Mutating a nanobody against a putative integron gene cassette protein

The target is a putative integron gene cassette protein from an uncultured bacterium, and the sequence used here may be just one domain of it. The binder, a nanobody, faces a mostly helical site where leucines and alanines lie among charged side chains.

Target sequence: MINTAMDLEALILQELRYFDSEDQRRAFLAARTSPAEVIQSCSWGAPDDRHACIVIARDARCQIVWCPTGFGPSFPWSVQEIGETDLGMDCDWDAYLYEAFVSSTLWSGGLPEGFIRMVRGERASGAV

Starting nanobody: EVQLVESGGGLVQAGGSLRLSCVASGIGANLDLAAWYRQPPGNERDWVATIFGDITTYADSVKGRFTVSRDNAKNTLYLQMNSLEPEDTATYYCWDVDNDIWGQGTLVTVSS

Modelled complex:
């Protein structure tokens, strides 16, 4: 549960408890940036739909953002290309920070083995 | 029952230094992933610094002036504060993130 929710740093620290390893926690913390607000649109929403998103980590290719108002407070995390100005699609947003992190280039160790098997299984069964 | 007790706060002149301590006790107490926060008078609490293993991160407002460290033998987290400014006046709290336990806080007052 997002505690008082207004303290994004506390939320991030609580989410680190769910990372798979110390190496993942270390890689994420090394990629942290000072929180920076960016306003993003939603191509799939109402014409004037605008949301304040907070960039909290990045590398040369991607950024991790937090936005509880985009697709809802249950899915506030996303990994995006650097400089993105649109929320994208609901499937681009995750419930947990570690899901966005492991999908990003910030994690040089690759995807968790369980995640890889899930993707392979879905592709094998639904290969169309 | 894990408990955290901060100490070392007090009155200090601008430009001075102060070291805060946070002692963790109780079964399961550790400070592997821990943070310092502060609450200035009349304001909301703000993040100050985080330590995880040998990795430390700092809020921009304190970077270069504050240093977080840990003494595992004493199960104690430290915050060394140098070049203090009146804006650093606050109650300082430590947080054991993995156990989700906060200390009671220690007041730091920086006079101009």
């Amino acid at each position: 549960m997002i505690n008082t929710a207004m303290d994004l740093e506390a939320l991030i620290l609580q989410e680190l408890r769910y990372f798979d390893s110390e190496d993942q926690r270390r890689a994420f913390l090394a990629a942290r940036t000072s929180p920076a607000e960016v306003i993003q649109s939603c191509s799939w929403g109402a014409p004037d739909d605008r949301h304040a998103c907070i960039v909290i980590a990045r590398d040369a290719r991607c950024q991790i953002v937090w936005c509880p108002t985009g697709f809802g407070p249950s899915f506030p995390w996303s990994v995006q290309e650097i400089g993105e100005t649109d929320l994208g699609m609901d499937c681009d947003w995750d419930a947990y920070l570690y899901e966005a992190f492991v999908s990003s280039t910030l994690w040089s160790g690759g995807l968790p083995e369980g995640f890889i098997r899930m993707v392979r299984g879905e592709r094998a069964s639904g290969a169309v | 029952e894990v408990q955290l007790v901060e100490s070392g706060g007090g009155l200090v002149q601008a430009g001075g230094s102060l070291r805060l301590s946070c002692v963790a006790s109780g079964i399961g107490a550790n400070l592997d992933l821990a943070a310092w926060y502060r609450q200035p008078p009349g304001n909301e609490r703000d993040w100050v610094a985080t330590i995880f293993g040998d990795i430390t991160t700092y809020a921009d407002s304190v970077k270069g002036r504050f240093t977080v460290s840990r003494d595992n033998a004493k199960n104690t987290l430290y915050l060394q504060m140098n070049s203090l400014e009146p804006e650093d006046t606050a109650t300082y709290y430590c947080w054991d993130v993995d156990n989700d336990i906060w200390g009671q806080g220690t007041l730091v007052t920086v006079s101009s």

Residues are numbered sequentially along each chain, without an antibody numbering scheme. All structures and outcomes are computed rather than measured, with changes in binding reflecting how a structure prediction model rates each variant's interface. Each candidate carries nanobody mutations made on the template, the best design so far, and is compared with it.

The first candidate combines p.Thr50Asp in CDR2 with p.Asp98Arg in CDR3. Thr50 only grazes target Glu9 and Leu13, while Asp98 forms a salt bridge with target Arg25. The pair is predicted to be deleterious, and the starting design remains the template. No reliable pose emerges, but both mutations could bring like charges together: an acid near target Glu9 and a base near target Arg25.

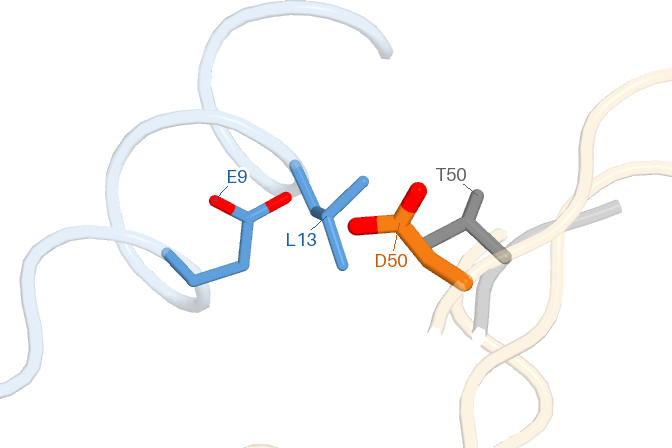
The p.Thr50Asp site with target Glu9 and Leu13, showing the old side chain in gray, the new one in orange and target residues in blue. Here and below, any dashes link polar atoms that lie close in one sampled model; the description keeps to bonds found in a majority of the models.

Next come p.Asp32Tyr in CDR1 and p.Val97Ile in CDR3. Asp32 sits near the similarly charged target Glu22, and Val97 rests against target Leu13 and Arg17. This combination is computed to be strongly unfavorable. The model cannot place the binder with confidence, so contacts offer no explanation. Both replacements are larger, and crowding might outweigh any relief from charge repulsion.

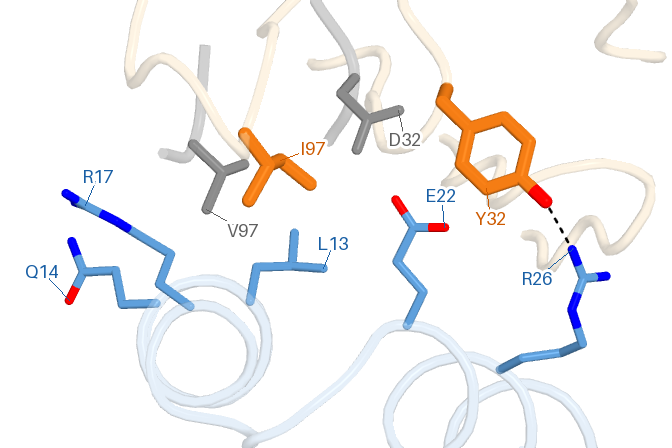
The p.Asp32Tyr and p.Val97Ile sites with target Leu13, Arg17 and Glu22.

The third candidate pairs p.Thr50Asp with p.Asp100Leu in CDR3. Thr50 lightly touches target Glu9 and Leu13, and Asp100 brushes target Gln14 and Arg17. The change is predicted to be deleterious, with no dependable pose. An acid beside target Glu9 is again a suspect, although losing one near target Arg17 could also matter.

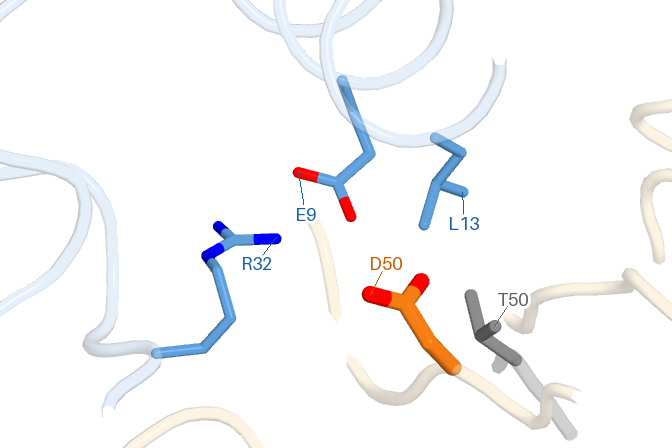
The p.Thr50Asp site with target Glu9, Leu13 and Arg32.

Two CDR2 mutations follow, p.Phe52Leu and p.Ile55Val. Phe52 lies against target Glu22, Arg25 and Leu29, and Ile55 against target Arg26 and Leu29. Together they are predicted to be beneficial, and this candidate becomes the template. Leu52 keeps the old contacts and adds target Arg26, while Val55 retains only Arg26. Smaller hydrophobic side chains may let the loop settle more closely on the helix, though neither mutation is tested alone.

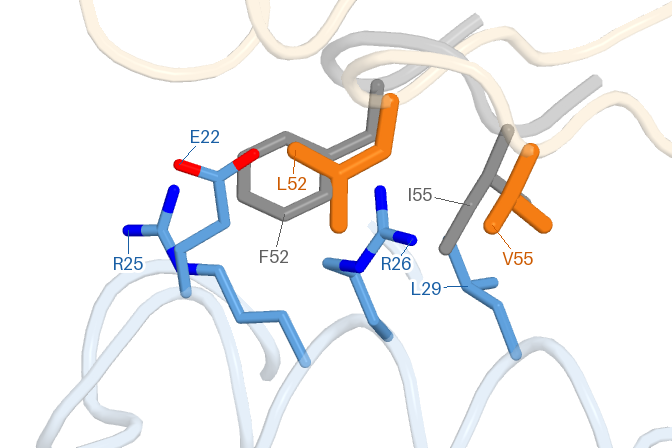
The p.Phe52Leu and p.Ile55Val sites with target Glu22, Arg25, Arg26 and Leu29.

The next candidate carries p.Ala35Tyr in CDR1 and p.Gly53Pro in CDR2. Ala35 just reaches target Leu13, and Gly53 skims target Glu22 and Arg26. The result is computed to be highly unfavorable. Tyr35 hydrogen-bonds to both the side chain and backbone of target Glu9 and leans on Leu13, but Pro53 makes no consistent contact and the binder adopts a different pose. The bulky ring or the rigid proline may displace it, so new hydrogen bonds need not mean a better interface.

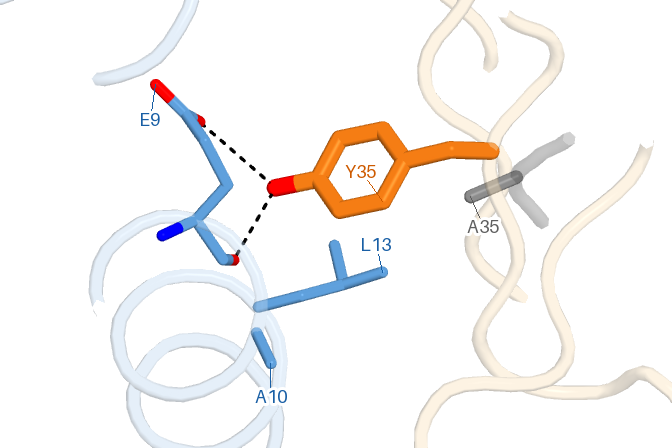
The p.Ala35Tyr site with target Glu9, Ala10 and Leu13.

In CDR3, p.Asp98Leu and p.Asp100Pro replace the salt-bridge partner of target Arg25 and a residue that lightly contacts target Gln14 and Arg17. They are predicted to be strongly deleterious. There is no trustworthy pose to inspect, but leucine cannot form the salt bridge, and proline may distort the loop.

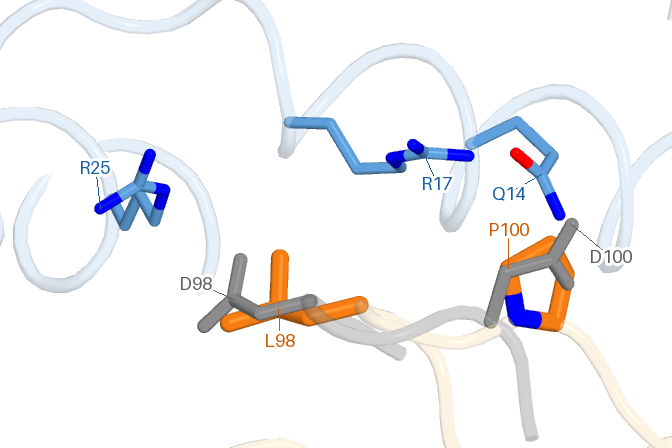
The p.Asp98Leu and p.Asp100Pro sites with target Gln14, Arg17 and Arg25.

Back in CDR2, p.Leu52Phe restores the original ring and comes with p.Thr57Arg. Leu52 contacts target Glu22, Arg25, Arg26 and Leu29, whereas Thr57 hardly reaches Leu29. This pair is computed to be favorable, and both mutations enter the template. Phe52 covers the same residues as the leucine. Arg57 forms a salt bridge with target Glu9 and lies against target Arg32 despite their shared charge. The added reach may help, though the returning ring could also contribute.

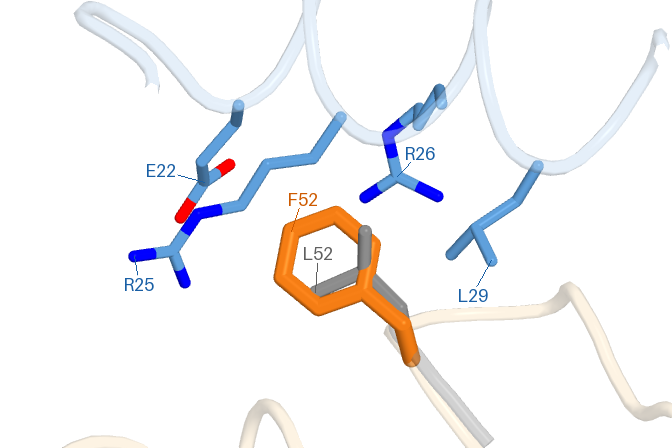
The p.Leu52Phe site with target Glu22, Arg25, Arg26 and Leu29.

The following candidate alters CDR3 with p.Trp95Asp and p.Val97Ile. Trp95 covers target Ala10, Leu13 and Gln14, and Val97 meets target Leu13 and Arg17. The predicted effect is severely deleterious. Ile97 keeps the valine's contacts, but Asp95 only grazes target Gln14, and the binder's framework Tyr37 loses its hydrogen bond to the backbone of target Ala10. The likelier cause is putting a small charged group where a broad ring covered nonpolar surface.

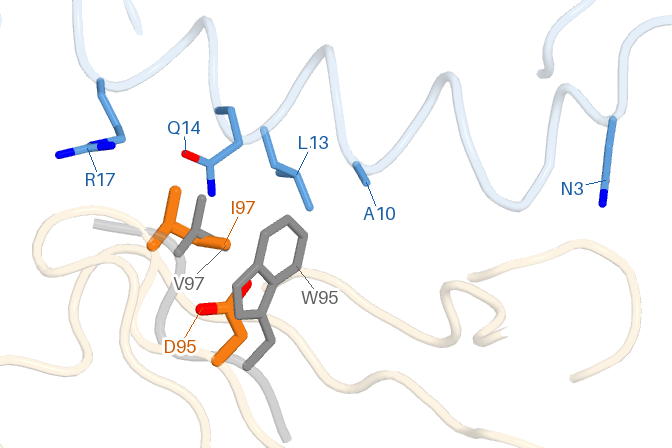
The p.Trp95Asp and p.Val97Ile sites with target Ala10, Leu13, Gln14 and Arg17.

Next, p.Leu33Phe in CDR1 accompanies p.Asp100Lys. Leu33 rests on target Leu16, and in this template Asp100 forms a salt bridge with target Arg17. The candidate is computed to be very unfavorable and yields no confident pose. Lysine would turn an attraction into a repulsion, and phenylalanine may fit poorly in the leucine's space.

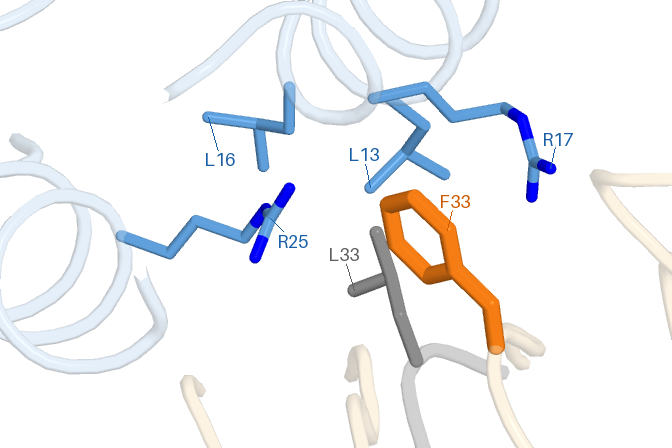
The p.Leu33Phe site with target Leu13, Leu16, Arg17 and Arg25.

Another CDR2 pair is p.Gly53Ala with p.Arg57Asn. Gly53 lightly touches target Arg26, while Arg57 bridges to target Glu9 and lies against target Arg32. These mutations are predicted to be beneficial and are carried into the template. Asn57 hydrogen-bonds to the backbone of target Leu29, Ala53 brushes target Glu22 and Arg26, and binder Asp32 is no longer close to Glu22. Shedding these like-charge encounters may more than repay the lost salt bridge, and alanine may steady the loop.

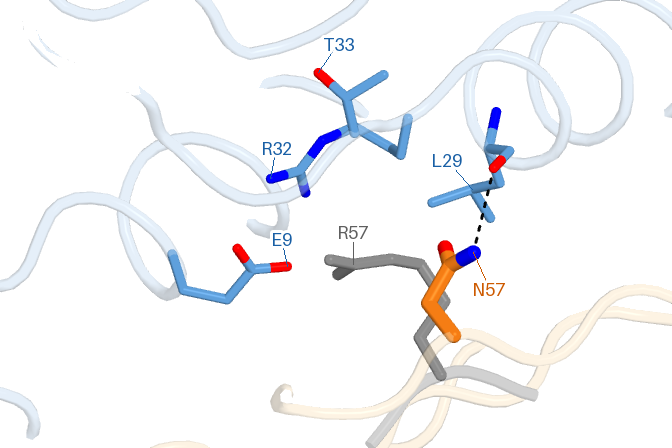
The p.Arg57Asn site with target Glu9, Leu29 and Arg32.

The next mutations are p.Trp95Ile and p.Asp100Ser. Trp95 spans target Ala10, Leu13 and Gln14, and Asp100 now only skims Gln14. The pair is predicted to be highly deleterious, leaving the pose uncertain. Isoleucine is hydrophobic but much smaller than tryptophan, which suggests that position 95 needs breadth as well as nonpolar character, although the serine may share the blame.

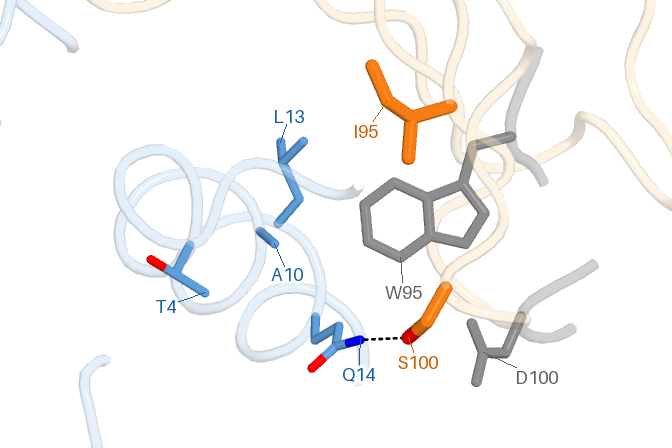
The p.Trp95Ile and p.Asp100Ser sites with target Ala10, Leu13 and Gln14.

With p.Val55Ala and p.Asn57Phe, attention returns to CDR2. Here Val55 contacts target Arg26 and Leu29, and Asn57 bonds to the backbone of Leu29. The computed outcome is strongly unfavorable. No reliable pose is found, but alanine offers less packing surface, and a phenylalanine side chain cannot make the asparagine's hydrogen bond.

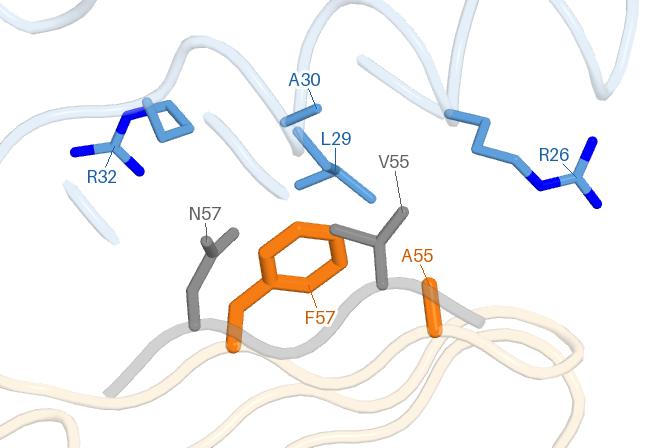
The p.Val55Ala and p.Asn57Phe sites with target Arg26, Leu29, Ala30 and Arg32.

One candidate joins p.Leu33Tyr to p.Asp54Gly in CDR2. Leu33 sits on target Leu16, and Asp54 forms a salt bridge with target Arg26. It is predicted to be markedly deleterious, and the model settles on no firm pose. Glycine removes the charge and may loosen the loop, while tyrosine may be too bulky or polar beside target Leu16.

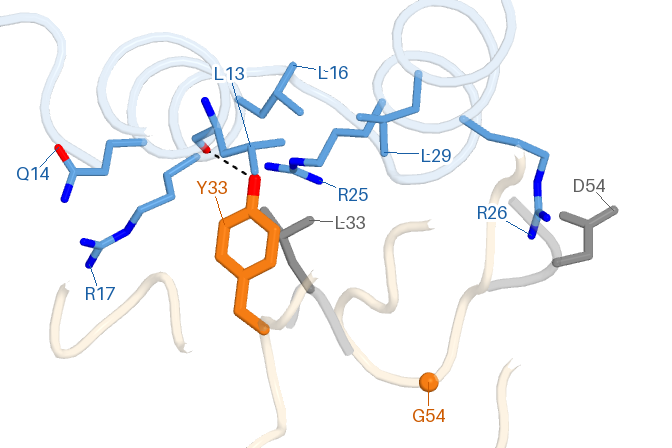
The p.Leu33Tyr and p.Asp54Gly sites with target Leu16, Arg25 and Arg26.

Then p.Leu33Met and p.Asp98Ser replace the partners of target Leu16 and Arg25, respectively. This variant is computed to be very unfavorable. Met33 keeps target Leu16 and also reaches Arg25, but Ser98 merely brushes target Arg17, and binder Thr50 loses the packing it has against target Leu13 in this template. The extra methionine contact apparently cannot make up for the missing salt bridge and packing.

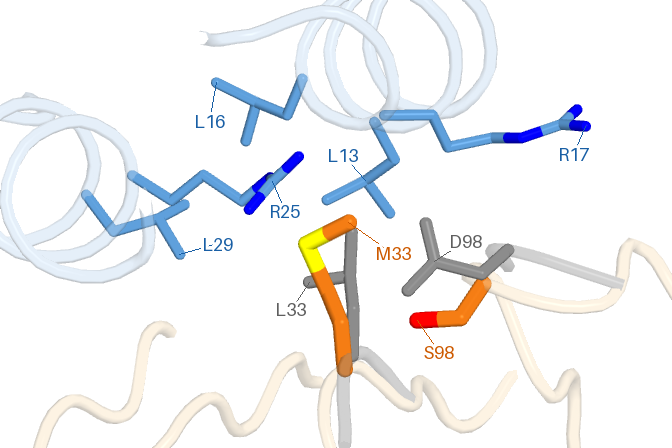
The p.Leu33Met and p.Asp98Ser sites with target Leu13, Leu16, Arg17 and Arg25.

At the same positions, p.Leu33Asn and p.Asp98Arg again replace the leucine on target Leu16 and the acid paired with target Arg25. The prediction is strongly deleterious, with no credible pose. Asparagine is a polar match for a hydrophobic neighbor, and arginine would face another arginine, so either could be responsible.

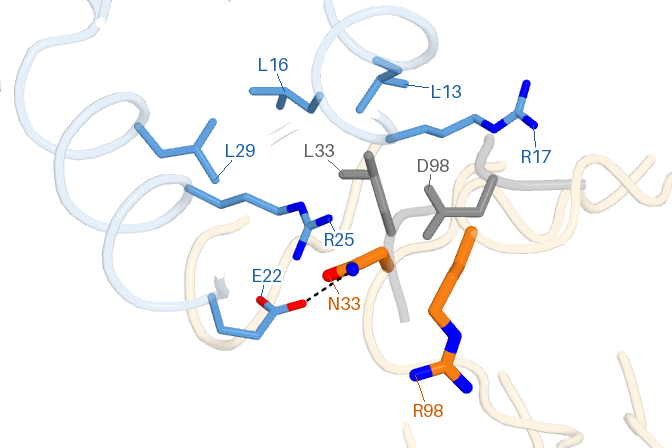
The p.Leu33Asn and p.Asp98Arg sites with target Leu16, Arg17 and Arg25.

The mutations p.Asp54Ala and p.Asp98Gln change the residues that form salt bridges with target Arg26 and Arg25, respectively. Together they are computed to be highly unfavorable. Ala54 has no lasting contact, and Gln98 only grazes target Arg17 and Arg25. Glutamine can hydrogen-bond but is neutral, so these adjacent arginines appear to favor negatively charged partners.

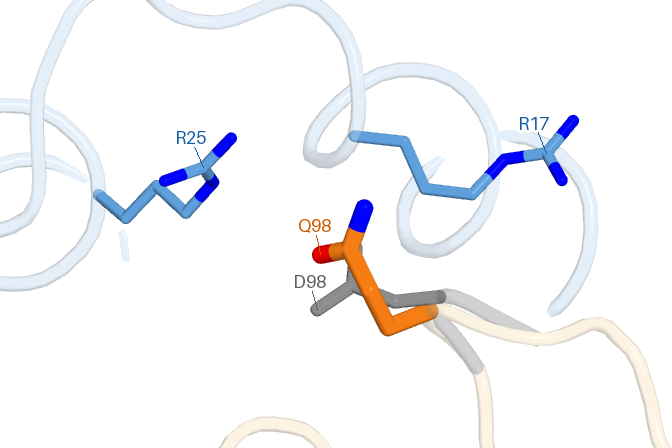
The p.Asp98Gln site with target Arg17 and Arg25.

Another candidate brings together p.Leu33Phe and p.Thr50Asp, where Leu33 contacts target Leu16 and Thr50 contacts target Leu13. It is predicted to be severely deleterious. Phe33 touches both target leucines and binder Tyr37 gains packing on target Ala10, yet Asp50, still against target Leu13, lies close to target Glu9. That repulsion fits all the candidates carrying Asp50, though the mutation never appears alone.

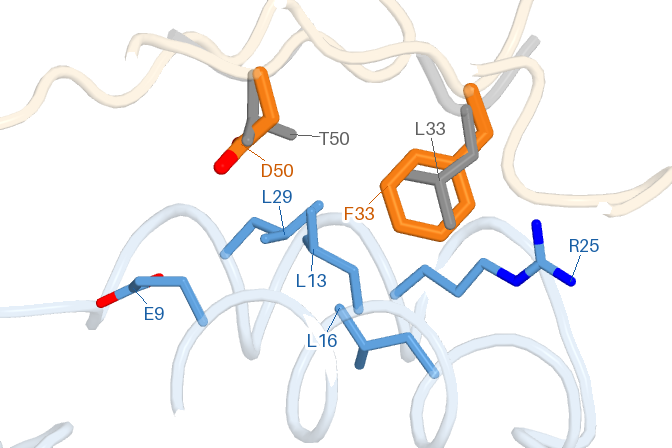
The p.Leu33Phe and p.Thr50Asp sites with target Glu9, Leu13 and Leu16.

Combining p.Leu33Phe with p.Asp98Leu alters the packing on target Leu16 and the salt-bridge partner of target Arg25. The result is computed to be strongly unfavorable. Phe33 spreads over target Leu13, Leu16 and Arg25, and binder Asp100 gains a salt bridge with target Arg17, but Leu98 scarcely touches either arginine. These gains seem not to replace an acid at position 98.

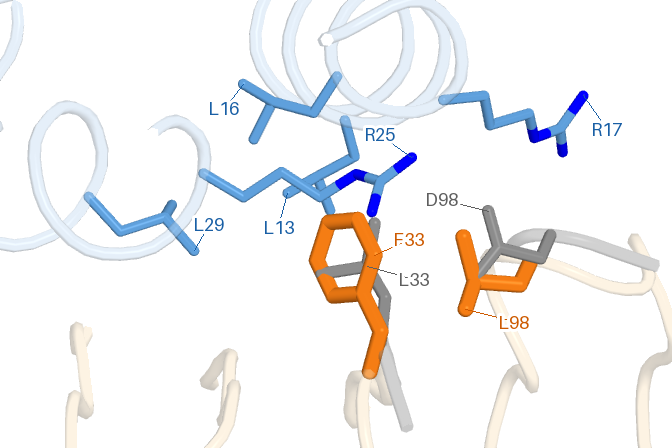
The p.Leu33Phe and p.Asp98Leu sites with target Leu13, Leu16, Arg17 and Arg25.

The best design overall is the template carrying p.Gly53Ala, p.Ile55Val and p.Thr57Asn relative to the start, all in CDR2, with phenylalanine restored at position 52. Its predicted interface is confident and far more favorable than the starting one.

Final nanobody: EVQLVESGGGLVQAGGSLRLSCVASGIGANLDLAAWYRQPPGNERDWVATIFADVTNYADSVKGRFTVSRDNAKNTLYLQMNSLEPEDTATYYCWDVDNDIWGQGTLVTVSS

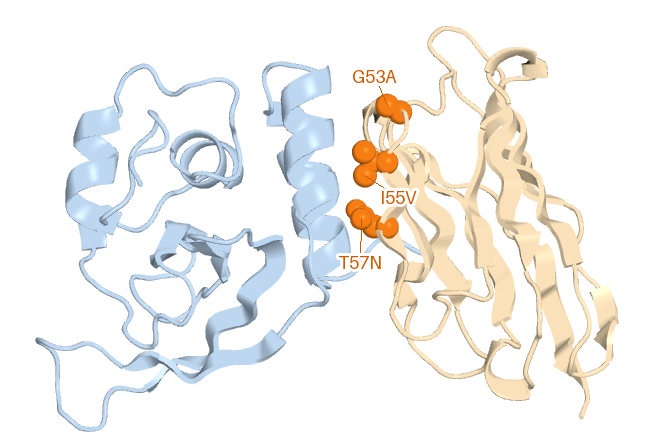
The whole final complex, with the target in pale blue, the binder in pale orange and side chains that differ from the start as orange spheres.

For this target, the predictions favor hydrophobic packing flanked by well-placed acids. On the binder, that means a broad Trp95 over target Ala10, Leu13 and Gln14, Val97 and an uncharged Thr50 against target Leu13, and Leu33 on target Leu16. Asp98 and Asp54 supply negative charge for target Arg25 and Arg26. In CDR2, the favored arrangement has Phe52 along the helix from target Glu22 to Leu29 (leucine also fits), a small Ala53, Val55 on target Arg26 and Leu29, and Asn57 bonding to the backbone of Leu29. The binder framework contributes too, though these positions go untested: Tyr37 hydrogen-bonds to target Asp7 and Ala10, Asp60 to target Ser34, and Trp47 and Trp102 rest on target Glu9 and Thr4.

The predictions argue against an acid at binder position 50, removing the acids at 54 or 98, shrinking Trp95, replacing Leu33, bulk at 35, and proline at 53 or 100. Because the mutations come in pairs, each of these preferences is an inference, best supported where it recurs with different partners, as at positions 50 and 98.